# Designing an antibody Fv against a PqqD family protein

A lone tryptophan, set among helical leucines and charged loops, marked the site on this target, a PqqD family protein from Oceanospirillaceae. All structures and effects on binding here were computed predictions, not measurements.

Target: MNPDSPHWVPSLAPGIRLYFDDQSRRWVVKAPQQVVFLDPLSLDVLRACDGDRSLMQIALYMDALEHRPGRAWLEVVSDVVRHFESRGMLRCRLASSVLALTGR

Starting Fv: VH: QVQLVESGGGLVKPGGSLRLSCAASGFTLSKYKMNWVRQAPGKGLEWVGRISRKARGGTTDHAAPVKGRFAISRDDSENTLYLQMNSLKTEDTAVYYCTTLSFLFTRNTFVGKDVWGQGTMVTVSS VL: DIQMTQSPSSLSASVGDRVTITCRAGQSIYEYLNWYQQKPGKAPKLLIYAAFNLQSGVPSRFSGSGSGTDFTLTISSLQREDFATYYCQQFYSGWSFGGGTKVEIK

Predicted complex (target, then binder):
Amino acid sequence: MNPDSPHWVPSLAPGIRLYFDDQSRRWVVKAPQQVVFLDPLSLDVLRACDGDRSLMQIALYMDALEHRPGRAWLEVVSDVVRHFESRGMLRCRLASSVLALTGR
Amino acid sequence: QVQLVESGGGLVKPGGSLRLSCAASGFTLSKYKMNWVRQAPGKGLEWVGRISRKARGGTTDHAAPVKGRFAISRDDSENTLYLQMNSLKTEDTAVYYCTTLSFLFTRNTFVGKDVWGQGTMVTVSS
Amino acid sequence: DIQMTQSPSSLSASVGDRVTITCRAGQSIYEYLNWYQQKPGKAPKLLIYAAFNLQSGVPSRFSGSGSGTDFTLTISSLQREDFATYYCQQFYSGWSFGGGTKVEIK
């Protein structure tokens, strides 16, 4: 199984939101029991996790923004998505086009 | 009507110089990284180089055969991309295209913006 | 620069045939590969981006597959308007193009 599947479609988990914190003047992701401050790259990735964009599409969008990760954008996006998914802040589904190809 | 139009091609002797222009209309050039691609008569496509957006430093990168001889620049106020070609060789003879490919979300749809000019011919011959 | 090896360099086929064109990268480029169509006297046109994604307005008979170093463009049922030259192009590190495949109608 390819752990960097380009077909996964991430979205913010229920009850998870992005906020600009006025005191710190930093973007955060808020959950019921935690707050995580976001660096600019993670913020751009999480903003793109709208339930309609695959990991590969997010990677192509990040390339258009010209962030310089030192690695392939798909790897970078996958790492960020996996990190926040492991914390319950994102959920992923398999893209509908892949499901159609498999006869589902 | 999104358009890129190259100009400035022509006949030049080996060792000479030529400056190509690429005028954009129907979109704002400053929002896009831009590329030059060439095609020798009857041959395949060859990447020449690219320039990043000014917002990201306007840095350039060039293919090995032209590095040090060609320079890409942009004038975002005139919506125009340039290619300065120096120390020209006969193998630089080609149609030169300016182009961009960017992947954007527009009206809730993910699309690749694929725009090419019509090309301008550069002939390097004695 | 990343070498792209495209094959075949040319082929002849009839309307309705299934056509397959291959492209090999000299190093892994993940899914960072595009396919273009170019007709005589015209600029190239994007068909497939990121190995397998169909560009808007491109007919569904075109498809792409592959990852890493080996990639394939398939035309499931060749149409009269499909005779052209096809190029693969990596965009992982700079750009580089394959040598092209000229598809001729018998």
């Amino acid at each position: 199984m390819n752990p960097d599947s380009p077909h996964w479609v991430p979205s913010l988990a229920p009850g998870i939101r992005l906020y600009f914190d006025d005191q710190s003047r930093r973007w955060v992701v808020k959950a019921p029991q935690q707050v995580v401050f976001l660096d600019p790259l993670s913020l751009d990735v999480l903003r793109a996790c709208d339930g309609d964009r695959s990991l590969m599409q997010i990677a192509l969008y990040m390339d258009a923004l010209e962030h310089r990760p030192g690695r392939a954008w798909l790897e970078v996006v996958s790492d960020v998505v996996r990190h926040f998914e492991s914390r319950g802040m994102l959920r992923c589904r398999l893209a509908s086009s892949v499901l159609a190809l498999t006869g589902r | 009507q999104v358009q890129l139009v190259e100009s400035g091609g022509g006949l030049v002797k080996p060792g000479g110089s030529l400056r190509l222009s690429c005028a954009a209309s129907g979109f704002t050039l400053s929002k896009y990284k831009m590329n030059w691609v060439r095609q020798a008569p009857g041959k395949g496509l060859e990447w020449v180089g690219r320039i990043s957006r000014k917002a990201r430093g306007g840095t350039t990168d060039h293919a090995a055969p032209v590095k040090g001889r060609f320079a890409i620049s942009r004038d975002d106020s005139e919506n125009t991309l340039y290619l300065q070609m120096n120390s020209l060789k006969t193998e630089d003879t080609a149609v030169y295209y300016c182009t961009t490919l960017s992947f954007l979300f527009t009206r809730n749809t993910f699309v690749g913006k694929d725009v090419w000019g019509q090309g301008t011919m550069v002939t390097v011959s004695s | 620069d990343i070498q792209m090896t495209q094959s075949p360099s040319s082929l002849s086929a009839s309307v309705g045939d299934r056509v397959t064109i291959t492209c090999r990268a000299g190093q892994s480029i993940y899914e960072y590969l595009n396919w273009y169509q170019q007709k005589p006297g015209k600029a190239p046109k994007l068909l497939i981006y990121a190995a397998f994604n169909l560009q808007s307005g491109v007919p569904s008979r075109f498809s792409g597959s592959g990852s890493g170093t080996d990639f394939t463009l398939t035309i499931s049922s060749l149409q009269r308007e499909d005779f052209a030259t096809y190029y693969c192009q990596q965009f992982y590190s700079g750009w580089s193009f394959g040598g092209g495949t000229k598809v001729e109608i018998k």

Numbering ran sequentially along each chain. Each round modified the best design so far, called the reference.

## 1. Light-chain F91I

Light-chain Phe91, in CDR-L3, had no assignable contacts because the starting Fv could not be placed reliably. The F91I mutant looked like a predicted improvement and became the reference. Ile91 rested against target Leu60, suggesting that a smaller aliphatic side chain fitted this helix better.

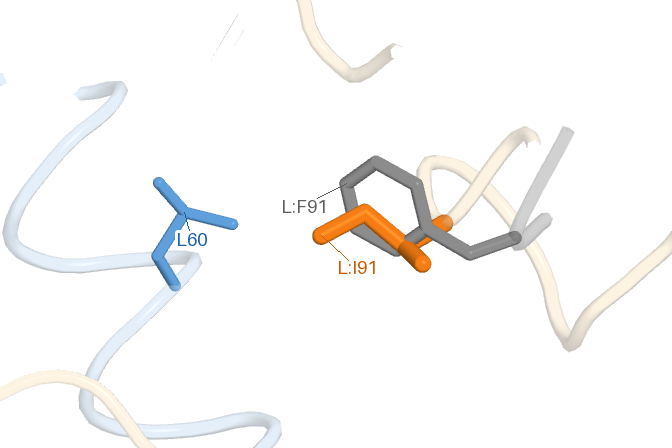
Light-chain F91I beside target Leu60, with the old side chain gray, the new one orange and target residues blue. Each close-up shows one of several predicted models, with close polar atoms joined by dashes; the discussion ignores those that don't recur across predictions.

## 2. Heavy-chain F105Y

Heavy-chain Phe105, in CDR-H3, lay against target Arg53 and Gln57. F105Y made for an essentially unchanged binder in the prediction and was not kept. Tyrosine added packing and a backbone hydrogen bond at target Asp52, perhaps only repaying the cost of desolvating its hydroxyl.

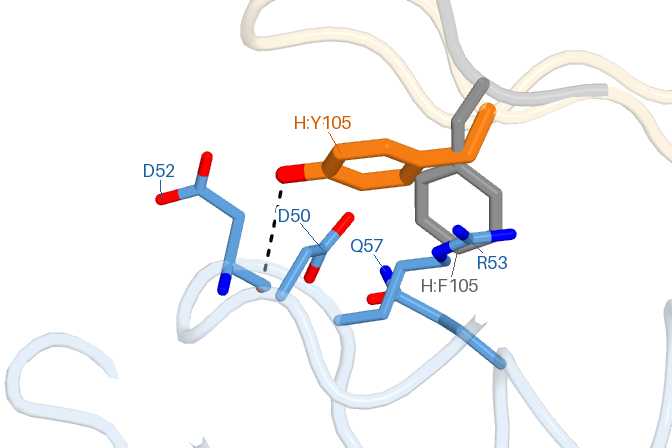
Heavy-chain F105Y with target Asp52, Arg53 and Gln57.

## 3. Heavy-chain F110L, light-chain Y32D and I91Y

Heavy-chain Phe110 (CDR-H3) and light-chain Tyr32 (CDR-L1) and Ile91 all met target Leu60. Phe110 also reached target Gln57, and Tyr32 target Met56 and Leu74. Predicted binding after these substitutions was far worse than that of the reference, which stayed. No reliable pose emerged. Charge and extra bulk beside a hydrophobic patch were plausible causes, though neither was isolated.

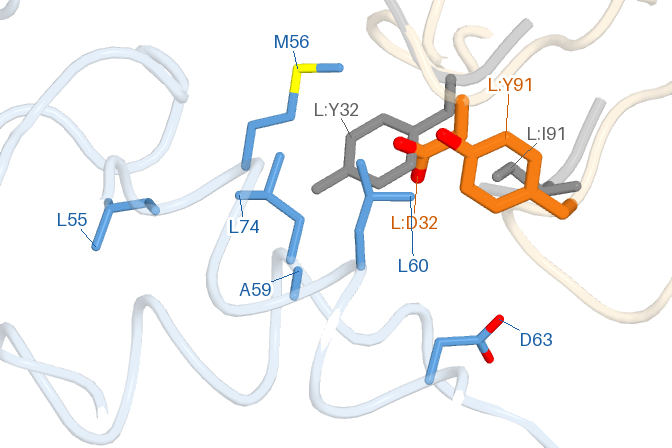
Light-chain Y32D and I91Y laid onto the earlier pose, near target Met56, Leu60 and Leu74.

## 4. Light-chain Y30L

Light-chain Tyr30, in CDR-L1, contacted target Asp4, Pro6 and Leu74. Y30L was flagged for a predicted affinity loss and dropped. Leucine retained only target Leu74, and the pose shifted. Some light-chain contacts appeared, but heavy-chain hydrogen bonds to target Glu66 and His67 disappeared. A flat ring here may have helped seat the Fv.

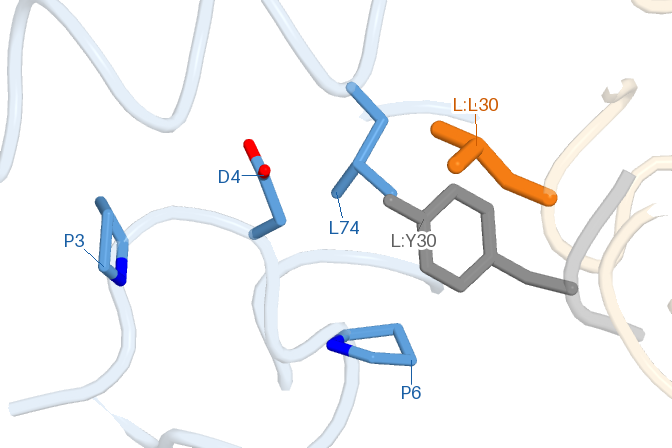
Light-chain Y30L with target Asp4, Pro6 and Leu74.

## 5. Light-chain Y32F

Light-chain Tyr32 touched target Met56, Leu60 and Leu74 and hydrogen-bonded to the Met56 backbone. The Y32F mutant looked like a large predicted improvement and became the reference. Phenylalanine gave up the hydrogen bond, kept the packing and added target Ala59. Removing the hydroxyl probably let the ring settle into this nonpolar patch without burying a polar group.

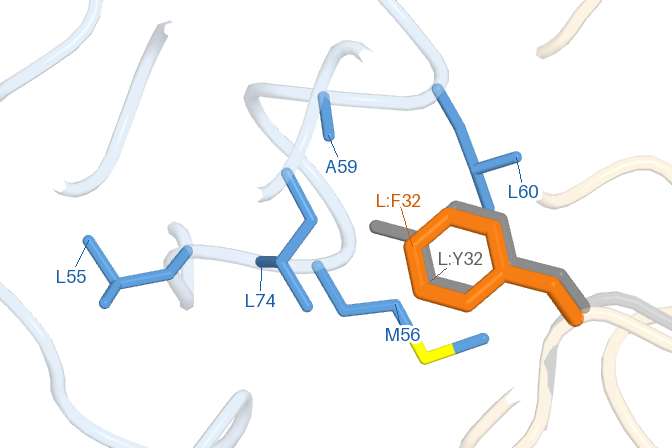
Light-chain Y32F among target Met56, Ala59, Leu60 and Leu74.

## 6. Heavy-chain R53A and F110L, light-chain S93N

Heavy-chain Arg53 (CDR-H2) touched target Leu65 and hydrogen-bonded to its backbone. Heavy-chain Phe110 met target Gln57 and Leu60, while light-chain Ser93 (CDR-L3) grazed target Ala72. Together, the substitutions made for a better predicted binder, and all were carried forward.

Ala53 held target Leu65 through packing and a backbone-to-backbone hydrogen bond, Leu110 kept only target Gln57, and Asn93 sat against target Ala72. Heavy-chain Lys33 gained contacts with target Ala64 and Leu65, as did heavy-chain Ser52 with target Glu66. Trimming the arginine may have let the backbones approach, but no single substitution could be credited.

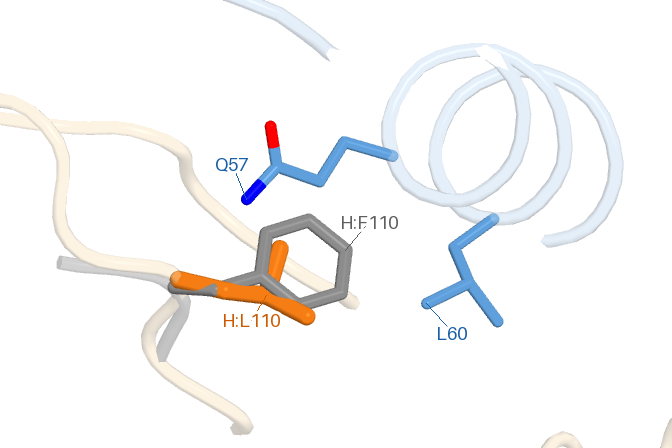
Heavy-chain F110L with target Gln57 and Leu60.

## 7. Heavy-chain F103I

Heavy-chain Phe103, in CDR-H3, leaned on target Leu60. Computed binding after F103I was on par with that of the reference, which was retained. Isoleucine preserved the contact, so a ring seemed unnecessary. Elsewhere, heavy-chain Leu104 reached target Tyr61, while light-chain Ile91 lost target Leu60.

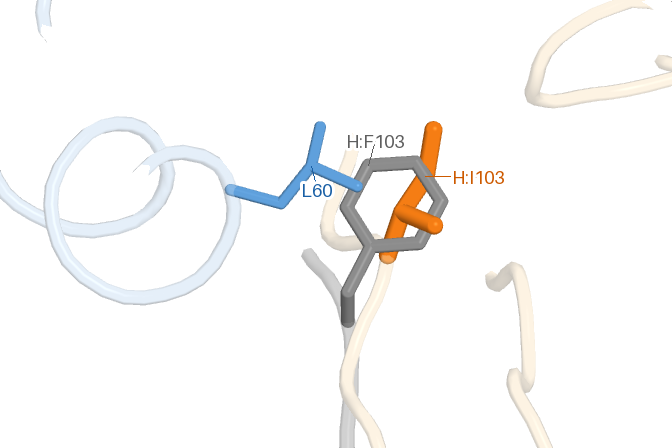
Heavy-chain F103I beside target Leu60.

## 8. Light-chain I91F

Light-chain Ile91 contacted target Leu60. The reversion I91F was flagged for a large predicted affinity loss and discarded. Phenylalanine still reached that leucine, but heavy-chain Ser52 lost target Glu66. The bulkier ring may have disturbed the fit across the interface.

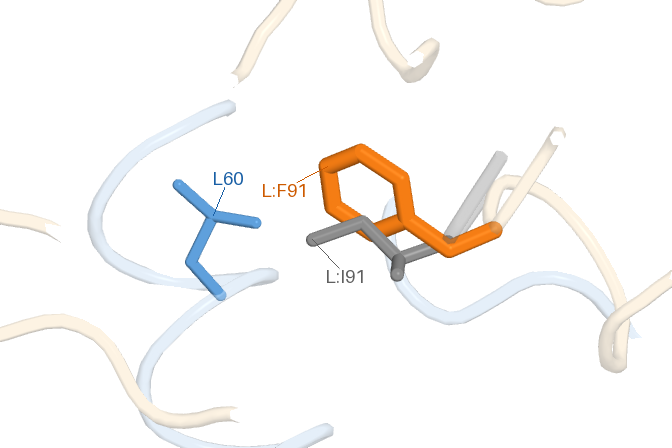
Light-chain I91F beside target Leu60.

## 9. Heavy-chain S52A and F103L, light-chain Y92K

Heavy-chain Ser52 (CDR-H2) and Phe103 touched target Glu66 and Leu60, respectively. Light-chain Tyr92 (CDR-L3) covered target Ala72 and Leu74 and hydrogen-bonded to target Glu75. The triple mutant looked like a large step backward in the prediction and was set aside. It could not be placed with confidence. Losing the tyrosine's contacts was a plausible cause, inseparable here from the other substitutions.

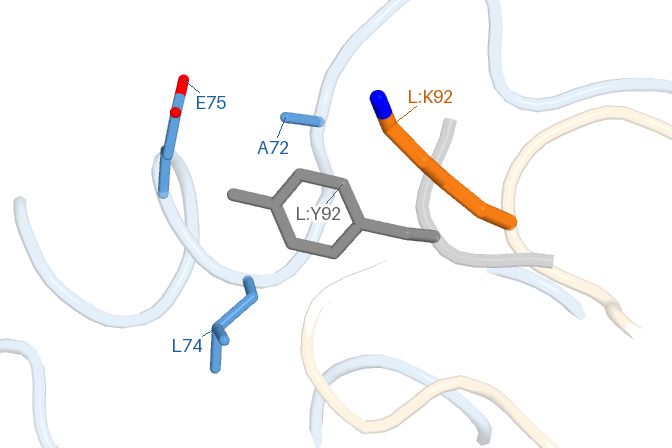
Light-chain Y92K with target Ala72, Leu74 and Glu75.

## 10. Heavy-chain R56I and L101V, light-chain G94E

Heavy-chain Arg56 (CDR-H2) formed salt bridges with target Asp44 and Glu66 and lay along target Leu65. Heavy-chain Leu101 (CDR-H3) brushed target Ala64, and light-chain Gly94 (CDR-L3) target His67. The substitutions made for a far worse predicted binder and were rejected. None of the new residues held a stable contact, and the pose moved, detaching heavy-chain Lys33 from target Ala64 and Leu65. Both the lost salt bridges and the replaced glycine could have contributed.

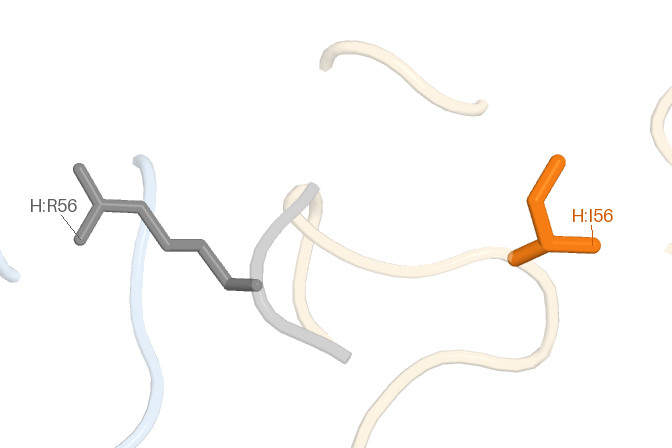
Heavy-chain R56I, with the old binder laid onto the new pose and no target residue near enough to draw.

## 11. Heavy-chain F103W

Heavy-chain Phe103 bordered target Leu60. Modelled binding after F103W was on par with that of the reference, so phenylalanine stayed. Tryptophan made the same contact, suggesting room for extra bulk but no reward for it.

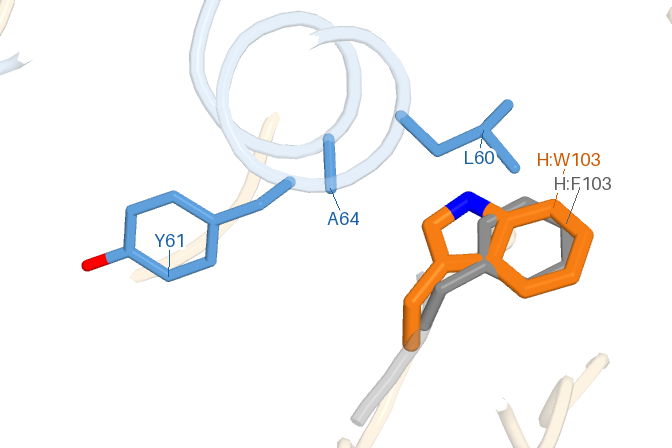
Heavy-chain F103W with target Leu60, Tyr61 and Ala64.

## 12. Light-chain Y30F

In this reference, light-chain Tyr30 touched target Pro6 and Leu74. Y30F was flagged as a possible no-op for predicted affinity and was not adopted. Phenylalanine kept both contacts and added target Asp4, so the hydroxyl appeared dispensable.

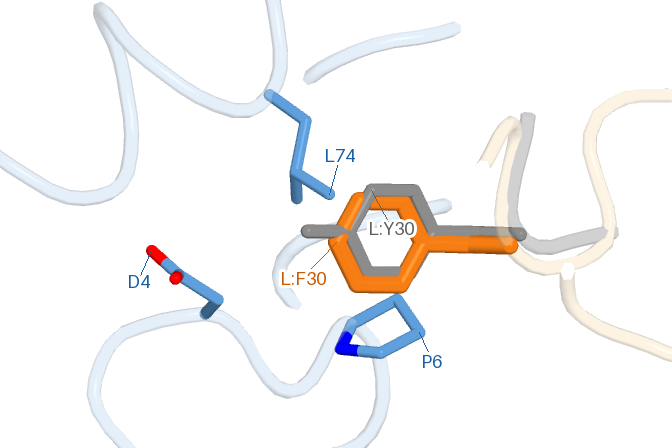
Light-chain Y30F with target Asp4, Pro6 and Leu74.

## 13. Light-chain Y30H

Light-chain Tyr30, still against target Pro6 and Leu74, was next changed to histidine. The Y30H mutant looked like a wash in the prediction, and the reference stood. Histidine touched only target Leu74, while the light-chain Gly94 backbone gained a hydrogen bond to target His67. Leucine had kept the same lone contact yet fared worse, hinting that ring shape mattered, although that round used an earlier reference.

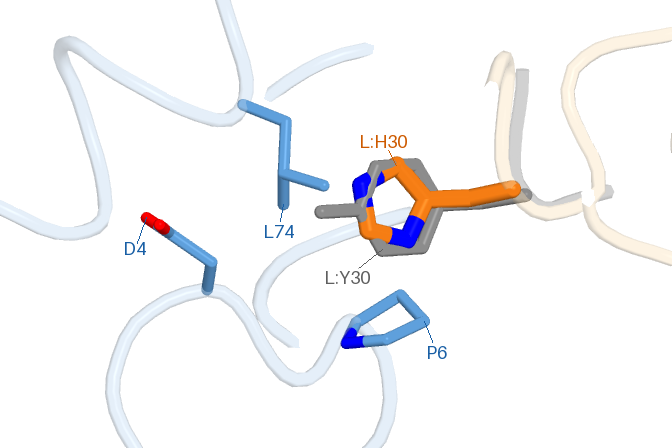
Light-chain Y30H with target Asp4, Pro6 and Leu74.

## 14. Heavy-chain F105H

Heavy-chain Phe105 now spanned target Asp52, Arg53 and Gln57. F105H made for a binder predicted to be about unchanged and was not kept. Histidine lost only the glutamine contact. This polar stretch apparently accepted rings of differing polarity.

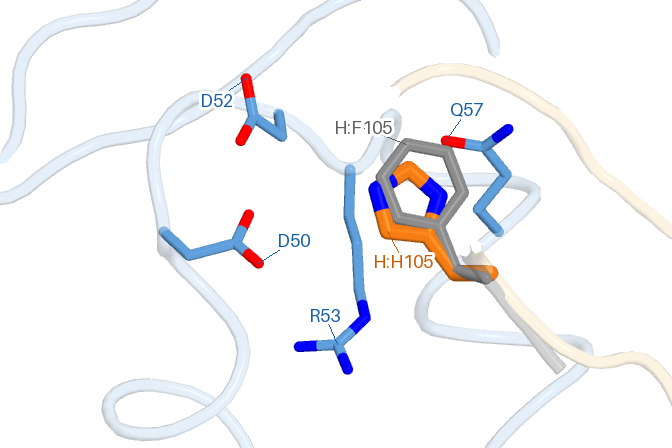
Heavy-chain F105H with target Asp52, Arg53 and Gln57.

## 15. Light-chain G94Q

Light-chain Gly94 only skimmed target His67. Predicted binding after G94Q was far worse than that of the reference, so glycine remained. Glutamine found no lasting partner, and light-chain Asn93 lost target Ala72, although heavy-chain Asp61 gained target His67. CDR-L3 probably needed glycine's small size or backbone freedom, consistent with the round containing G94E.

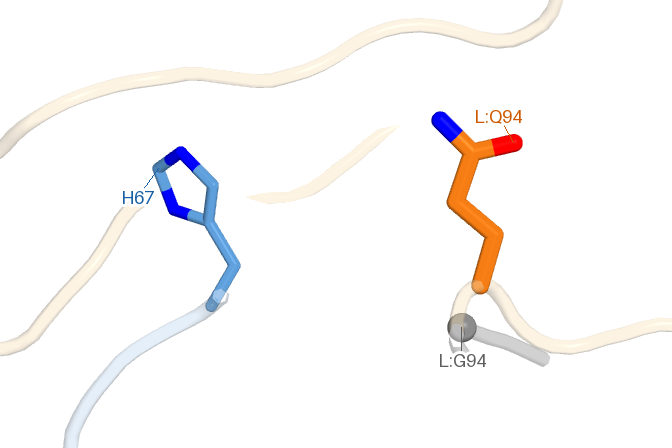
Light-chain G94Q beside target His67.

## 16. Light-chain I91L

Light-chain Ile91 sat against target Leu60. I91L was flagged as neutral for predicted affinity, and isoleucine was retained. Leucine made the same contact, supporting a preference for a medium aliphatic side chain, wherever it branched.

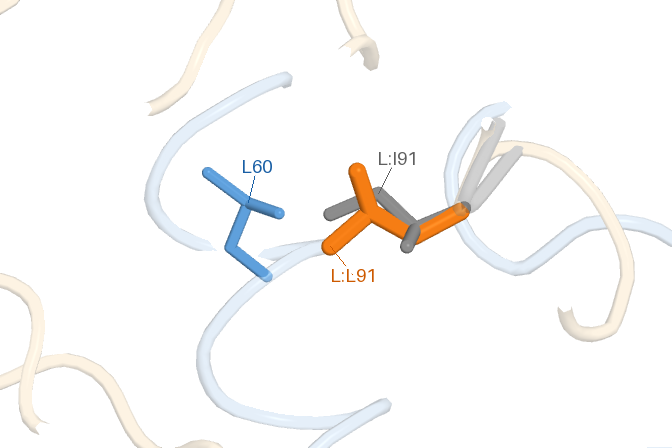
Light-chain I91L beside target Leu60.

## 17. Light-chain Y92G

Light-chain Tyr92 engaged target Ala72, Leu74 and Glu75. The Y92G mutant looked like a large predicted step backward and was dropped. Glycine left just a glancing contact with target Ala72. The missing ring packing and hydrogen bond likely explained the loss, perhaps along with a looser loop.

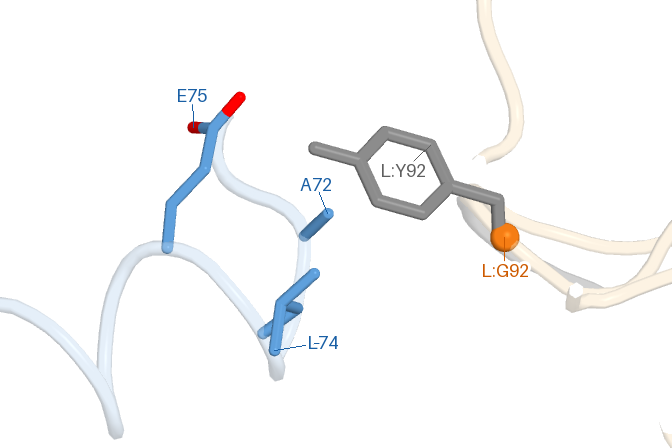
Light-chain Y92G with target Ala72, Leu74 and Glu75.

## 18. Heavy-chain F103M

Heavy-chain Phe103 rested on target Leu60. F103M made for an essentially unchanged predicted binder and was not taken forward. Methionine maintained the contact, again suggesting that varied hydrophobic shapes could serve here.

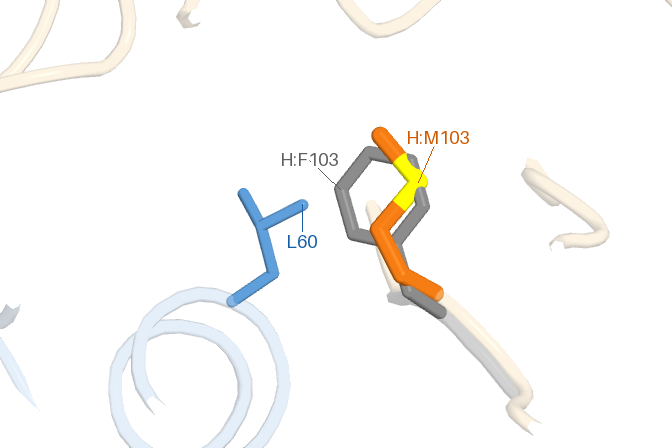
Heavy-chain F103M beside target Leu60.

## The best design

The round 6 design finished best, with predicted binding far better than at the start. It carried light-chain F91I, Y32F and S93N and heavy-chain R53A and F110L.

Final Fv: VH: QVQLVESGGGLVKPGGSLRLSCAASGFTLSKYKMNWVRQAPGKGLEWVGRISAKARGGTTDHAAPVKGRFAISRDDSENTLYLQMNSLKTEDTAVYYCTTLSFLFTRNTLVGKDVWGQGTMVTVSS VL: DIQMTQSPSSLSASVGDRVTITCRAGQSIYEFLNWYQQKPGKAPKLLIYAAFNLQSGVPSRFSGSGSGTDFTLTISSLQREDFATYYCQQIYNGWSFGGGTKVEIK

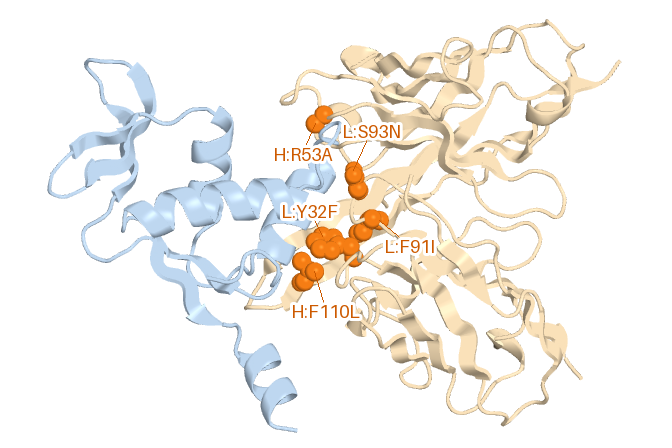
The final complex, with the target pale blue, the binder pale orange and side chains differing from the start as orange spheres.

## What the target wanted

The predictions favored nonpolar cover for target Met56, Ala59, Leu60 and Leu74, with phenylalanine at light-chain 32 and isoleucine or leucine at light-chain 91. They also favored keeping light-chain Tyr92, which paired packing with a hydrogen bond to target Glu75, and light-chain Gly94, despite its minimal contact.

On the polar side of the modelled interface, heavy-chain Lys33 paired with target Asp63, heavy-chain Arg56 with target Asp44 and Glu66, and heavy-chain Arg50 with target His67, while heavy-chain Ala53 bonded to the target backbone. None of these was tested alone. Heavy-chain 103 tolerated varied hydrophobic residues, and heavy-chain 105 and light-chain 30 accepted every ring tried.

On the light chain, the predictions argued against phenylalanine at 91, the tyrosine hydroxyl at 32, leucine at 30, stripping the ring from 92 and adding a long side chain at 94.